Student: The target is the twitching motility protein PilT from Bacillota: MNQLAELLTKAFHQNASDIHLTVGSVPIFRIDGRLVPYKSNVIQPEDTKEMARSIVSDKLWERLEQEREIDLSHGIAGVSRFRVNIFYQRNNLSLAIRVIPIAIPSLEELELPEVLKK

The starting design is a 76-residue minibinder: SSEEEKEELIREAREIFEEYLKQFSSEEDRREARELFREVMRFLEGSDDPRLMRIMVNYFRNMLELQLRRERRRQQ

In silico complex, binder last:
Amino acid sequence: MNQLAELLTKAFHQNASDIHLTVGSVPIFRIDGRLVPYKSNVIQPEDTKEMARSIVSDKLWERLEQEREIDLSHGIAGVSRFRVNIFYQRNNLSLAIRVIPIAIPSLEELELPEVLKK
Amino acid sequence: SSEEEKEELIREAREIFEEYLKQFSSEEDRREARELFREVMRFLEGSDDPRLMRIMVNYFRNMLELQLRRERRRQQ
Repeated sequence: MNQLAELLTKAFHQNASDIHLTVGSVPIFRIDGRLVPYKSNVIQPEDTKEMARSIVSDKLWERLEQEREIDLSHGIAGVSRFRVNIFYQRNNLSLAIRVIPIAIPSLEELELPEVLKK
Repeated sequence: SSEEEKEELIREAREIFEEYLKQFSSEEDRREARELFREVMRFLEGSDDPRLMRIMVNYFRNMLELQLRRERRRQQ
């Protein structure tokens, strides 16, 4: 499991809604409306570049270099899906990531009477 | 002192907030900036680690810059 996948998996299991990765900081999770610094080494330029490279295709990378910002969806099997925004700040890459809520059918949806079909 | 450094970091966060808040043109984005400000201040007021507080202040500025950039792109 790569560096980004490990962080996202840990954030998911802590019920984080957001993960922020910037050079010169530690990872910041948002959990239940609170900002929680993740205890790790300070993020270096190569860390965010490697993490972005792990999920960005070559075509999308070209777009990132040209527009200085991209958005993409990323899934981790058995964990969740994530909305990932990657952007340059002062010539370093940053990642702002939101955990996408999984929709669960309500009991009302599951129990909808067949009479409505007629 | 650590208490003096904490007070200075809190003041810096307020200054950052005021600087960026007036640059937003939509009330929705101002509301989001206020929510972020509350979250950041909650952390700063509850922290006793100046290194983590500095990291949080830098994070705050970076996020407001991102929010402002996104607002401007929506208005093009």

Where do they meet?

Tutor: The binder's second and third helices lie across target strands and loops. Binder Phe43, Ile55, Met56 and Tyr59 cover a hydrophobic patch formed by target Val26, Ile28, Leu35 and Pro37, beside target Arg30. Further along, binder Asn62, Glu65, Leu66 and Arg70 meet a stretch containing target Asn85, Phe87, Gln89 and Arg90. All structures and binding outcomes here are predicted, not measured.

Student: With the start as the incumbent, how does the binder mutant L36A+Y59Q fare?

Tutor: It scores far below the start. Binder Tyr59 originally hydrogen-bonds to target His20 and packs against His20, Ile28 and Leu35, while binder Leu36 only grazes target Arg30 and Leu35. The mutant cannot be placed reliably. Losing the ring is a plausible cause, but the two mutations are not separated.

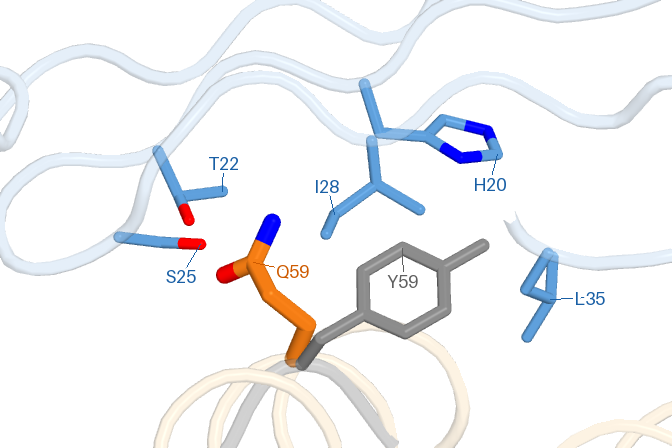
Y59Q overlaid on the earlier pose, with the old side chain gray, the new one orange, and target residues including His20, Ile28 and Leu35 blue. In every panel, a dashed line is a polar contact in that particular model; the discussion ignores those that don't recur across predictions.

Student: What about V57A?

Tutor: Predicted affinity falls sharply. Binder Val57 has no consistent contact with the target, yet the mutant lacks a dependable pose. Contacts do not explain this; perhaps the valine supports the binder's own fold.

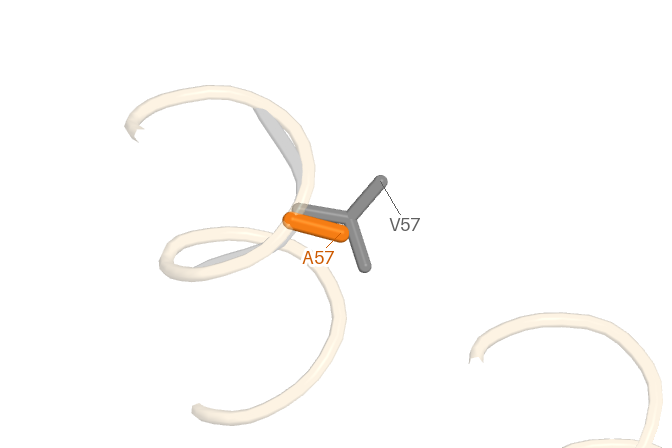
V57A overlaid on the earlier pose, with no target residue near enough to draw.

Student: And L66N?

Tutor: It is superior by the score and becomes the incumbent. Both leucine and asparagine rest against target Phe87, so the contacts offer no clear reason. An amide may better suit the polar surroundings of that ring.

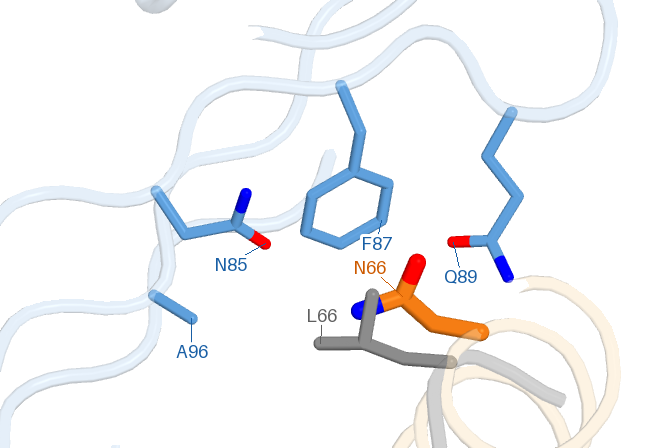
L66N near target Asn85, Phe87, Gln89 and Ala96.

Student: What does N66V do at the same position?

Tutor: Predicted affinity falls, so Asn66 stays. Valine still meets target Phe87, and binder Arg42 gains a hydrogen bond to the backbone of target Gly33. Taken with leucine, this suggests that branched aliphatic side chains are a poorer match here.

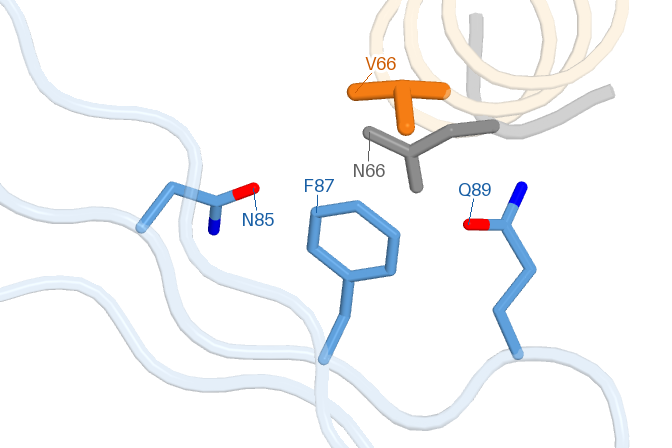
N66V beside target Asn85, Phe87 and Gln89.

Student: How does L36E+L52Y compare?

Tutor: It scores above the incumbent, and both mutations carry forward. On the second helix, Glu36 turns a glancing contact into a salt bridge with target Arg30, while binder Glu39 loses its own bridge to that arginine. On the third, Tyr52 lies against target Val26 and Pro37, where leucine hardly reaches Pro37. Charge pairing, broader packing or both could account for the gain.

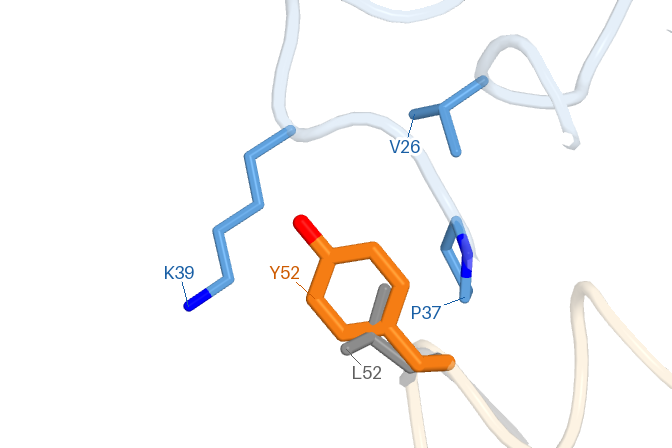
L52Y near target Val26, Pro37 and Lys39.

Student: What happens with R42D+Y52M?

Tutor: This mutant is inferior by the score. Binder Arg42 leans on target Arg34 despite their like charges, and aspartate gives up that contact. Binder Met52 keeps target Pro37 but loses Val26. Either loss of packing might outweigh any relief from repulsion.

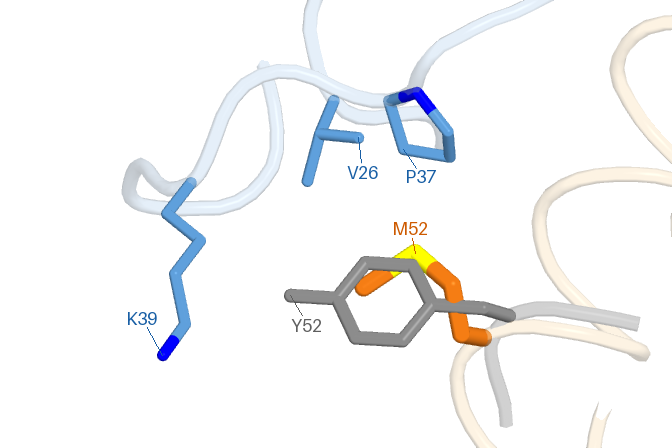
Y52M with target Val26, Pro37 and Lys39.

Student: And M56F, on the third helix?

Tutor: It scores far below the incumbent. Binder Met56 nestles against target Leu35 and Pro37, and with phenylalanine no trustworthy pose emerges. A rigid ring may fit poorly where a flexible chain can adapt.

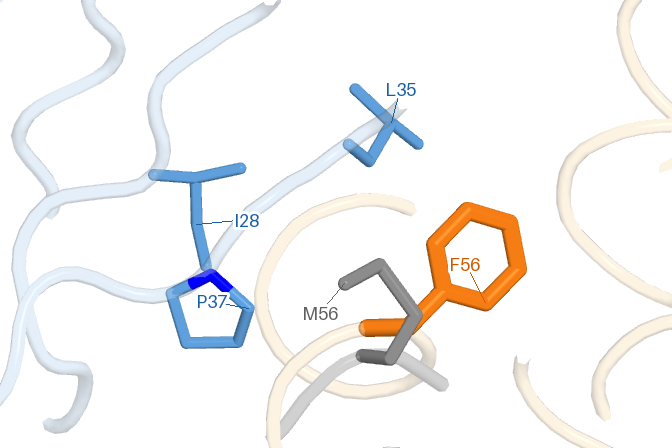
M56F overlaid on the earlier pose, near target Ile28, Leu35 and Pro37.

Student: What does R70Y do?

Tutor: Predicted affinity falls steeply. In the incumbent, binder Arg70 forms salt bridges with target Glu69 and Asp71 and a hydrogen bond with Asn85. Tyrosine merely brushes Glu69, and the binder shifts position. This acidic patch appears to need a positive partner.

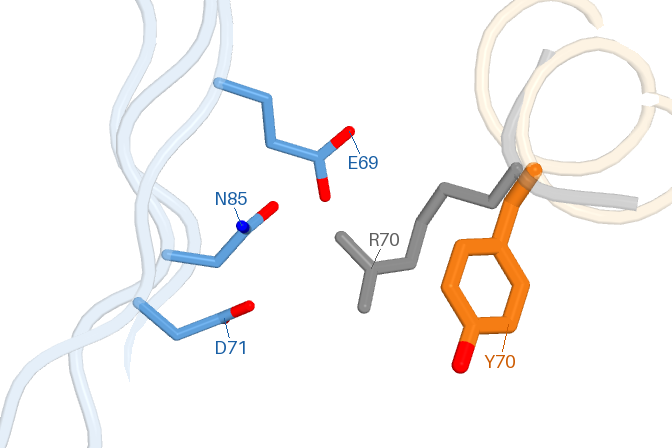
R70Y beside target Glu69, Asp71 and Asn85.

Student: How about V40M, on the second helix?

Tutor: By the score, it is greatly inferior. Either side chain only skims target Leu35. Elsewhere, binder Tyr52 loses target Val26 and binder Asn62 picks up target Thr22, so the longer side chain may disturb how the helices sit.

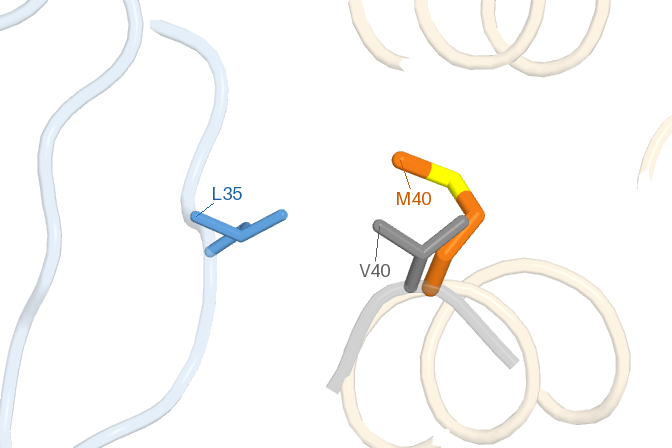
V40M next to target Leu35.

Student: What about N66F?

Tutor: It scores about level with the incumbent, which keeps Asn66. The ring extends the packing from target Phe87 to Asn85 and Ala96. Binder Tyr59 also gains a hydrogen bond to target Arg30, and binder Arg73 settles against target Glu69. There seems to be room for a ring, but added contacts need not raise predicted affinity.

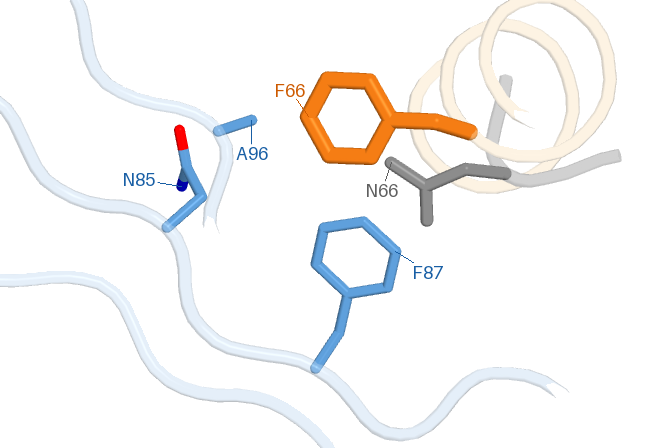
N66F among target Asn85, Phe87 and Ala96.

Student: And N62Q?

Tutor: Predicted affinity falls. Both amides pack against target Gln89 and share a backbone hydrogen bond with it, but glutamine loses the hydrogen bond to target Arg90. Its extra methylene probably carries the amide out of position.

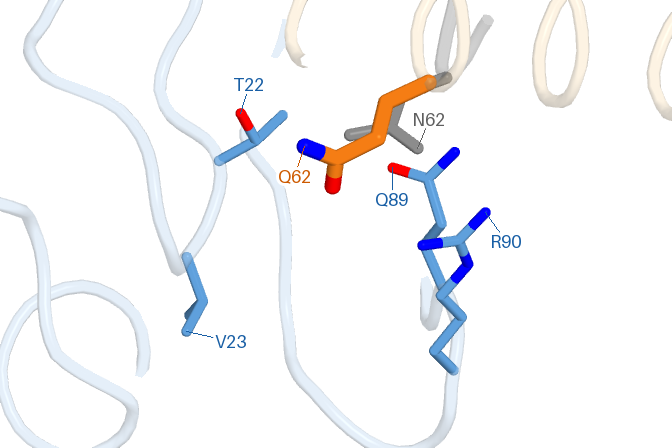
N62Q near target Thr22, Val23, Gln89 and Arg90.

Student: How does V40I+R73Q fare?

Tutor: It scores far below the incumbent. Binder Val40 only lightly touches target Leu35, as binder Arg73 does target Glu67 and Glu69, yet the mutant has no reliable placement. Extra bulk at 40 or lost charge at 73 could be responsible.

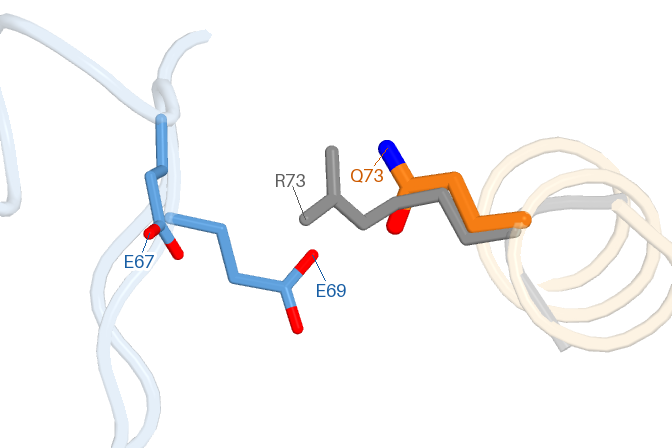
R73Q overlaid on the earlier pose, near target Glu67 and Glu69.

Student: What comes of E39D?

Tutor: Predicted affinity is essentially unchanged, and binder Glu39 stays. Glutamate lies against target Gly33 and Leu35. The shorter aspartate keeps Leu35, loses Gly33 and forms a salt bridge with target Arg30, apparently an even trade.

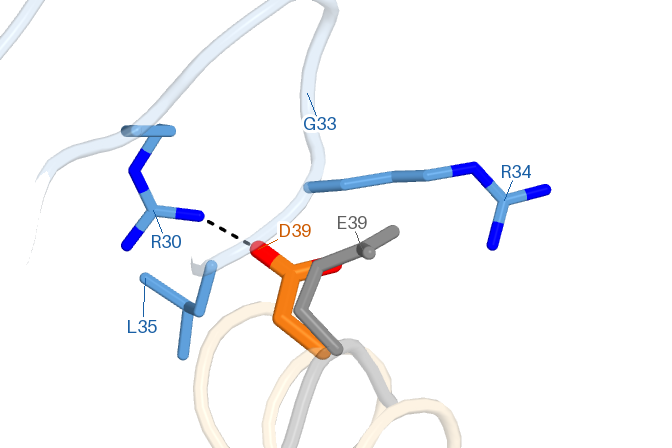
E39D with target Arg30, Gly33, Arg34 and Leu35.

Student: And Y59N+E65Q?

Tutor: That pair is far inferior by the score. In the incumbent, binder Tyr59 covers target His20, Ile28 and Leu35, while binder Glu65 hydrogen-bonds to target Gln89 and pairs with Arg90. With both ring and charge gone, the pose is uncertain, and neither mutation can be blamed alone.

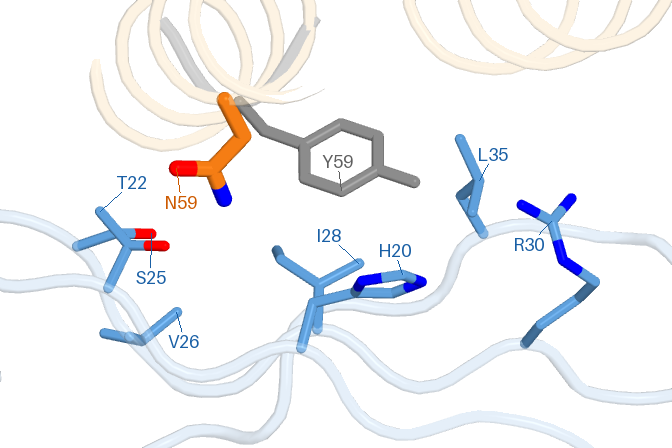
Y59N overlaid on the earlier pose, with target residues including His20, Ile28, Arg30 and Leu35.

Student: What does E36A do?

Tutor: Predicted affinity falls a long way. Alanine cannot make binder Glu36's salt bridge to target Arg30, and the mutant finds no convincing pose. As a lone mutation, it shows that the glutamate matters in this design.

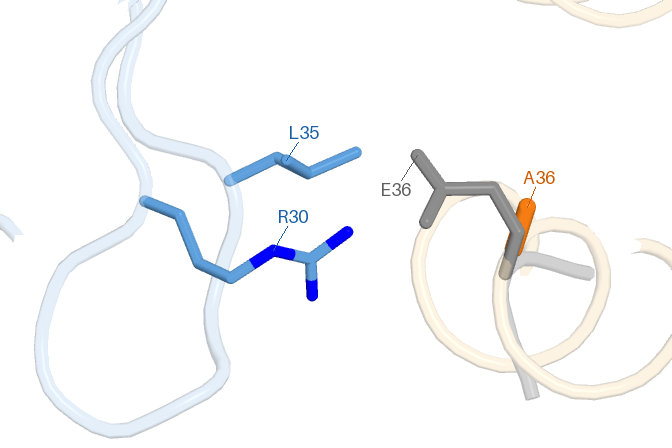
E36A near target Arg30 and Leu35.

Student: What if the mutation is E36I?

Tutor: It too scores far below the incumbent. Isoleucine replaces the salt bridge with only a faint touch on target Arg30, suggesting that hydrophobic bulk cannot stand in for the charge.

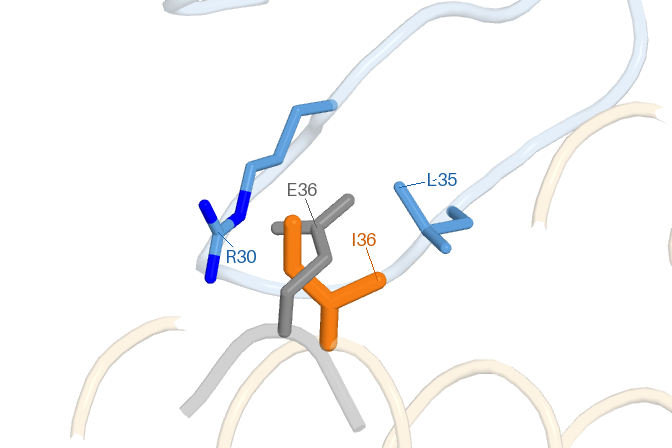
E36I near target Arg30 and Leu35.

Student: How about N66H?

Tutor: Predicted affinity rises, making this the incumbent. Histidine keeps the packing against target Phe87 and adds a hydrogen bond to Asn85, while binder Tyr59 gains one to target Arg30. That Tyr59 bond also appears with N66F, without a net benefit, so the likelier advantage is a ring that can both pack and hydrogen-bond.

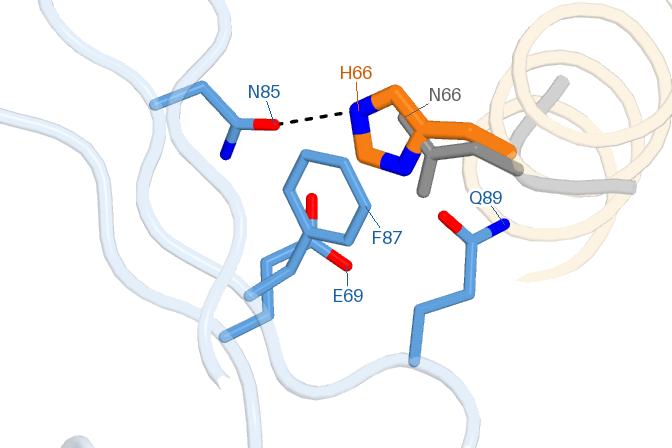
N66H among target Glu69, Asn85, Phe87 and Gln89.

Student: With His66 in place, what does M56F do?

Tutor: It is again far inferior by the score. This time phenylalanine has a pose, reaching target Ile28 as well as methionine's partners, Leu35 and Pro37. However, binder Glu39 leaves target Gly33, and binder Tyr59 and Glu65 lose their hydrogen bonds to target Arg30 and Gln89, respectively. The ring seems to fit only at a cost elsewhere.

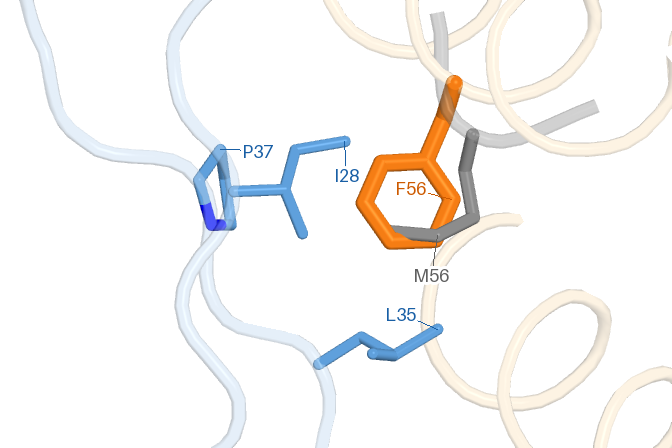
M56F beside target Ile28, Leu35 and Pro37.

Student: Which design is best overall?

Tutor: The one carrying L36E+L52Y+L66H, which scores far above the start and has a confidently predicted interface: SSEEEKEELIREAREIFEEYLKQFSSEEDRREAREEFREVMRFLEGSDDPRYMRIMVNYFRNMLEHQLRRERRRQQ

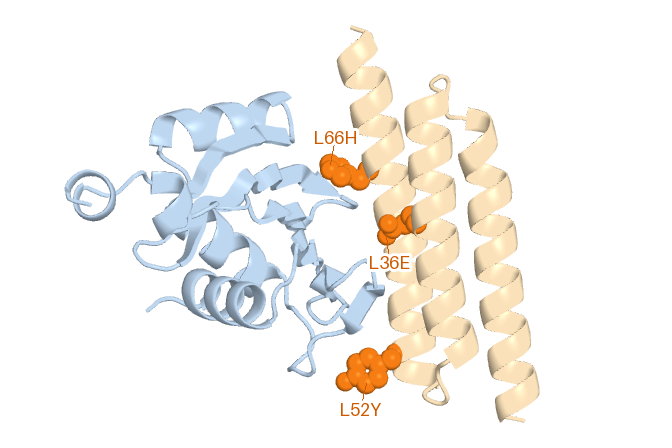
The final complex, with the target pale blue, the binder pale orange and side chains that differ from the start as orange spheres.

Student: So what does this target want from a binder?

Tutor: The predictions favor a closely fitted hydrophobic center flanked by matching charges. In the center, binder Phe43, Tyr52, Ile55, a flexible Met56 and an aromatic Tyr59 cover target Val26, Ile28, Leu35 and Pro37, though the evidence for both tyrosines comes from paired mutations.

Around it, they favor an acid at binder 36 for target Arg30, and arginine at binder 70 for target Glu69 and Asp71. A short amide at binder 62 suits target Arg90, and a polar ring at binder 66 suits target Asn85 and Phe87. The final model also pairs binder Glu65 with target Arg90, and binder Arg73 with target Glu67 and Glu69.

On the binder, the predictions argue against removing the charges at 36 or 70, phenylalanine at 56, a longer amide at 62, and leucine or valine at 66. They also disfavor enlarging Val40 or trimming Val57, even though those residues have little or no contact with the target.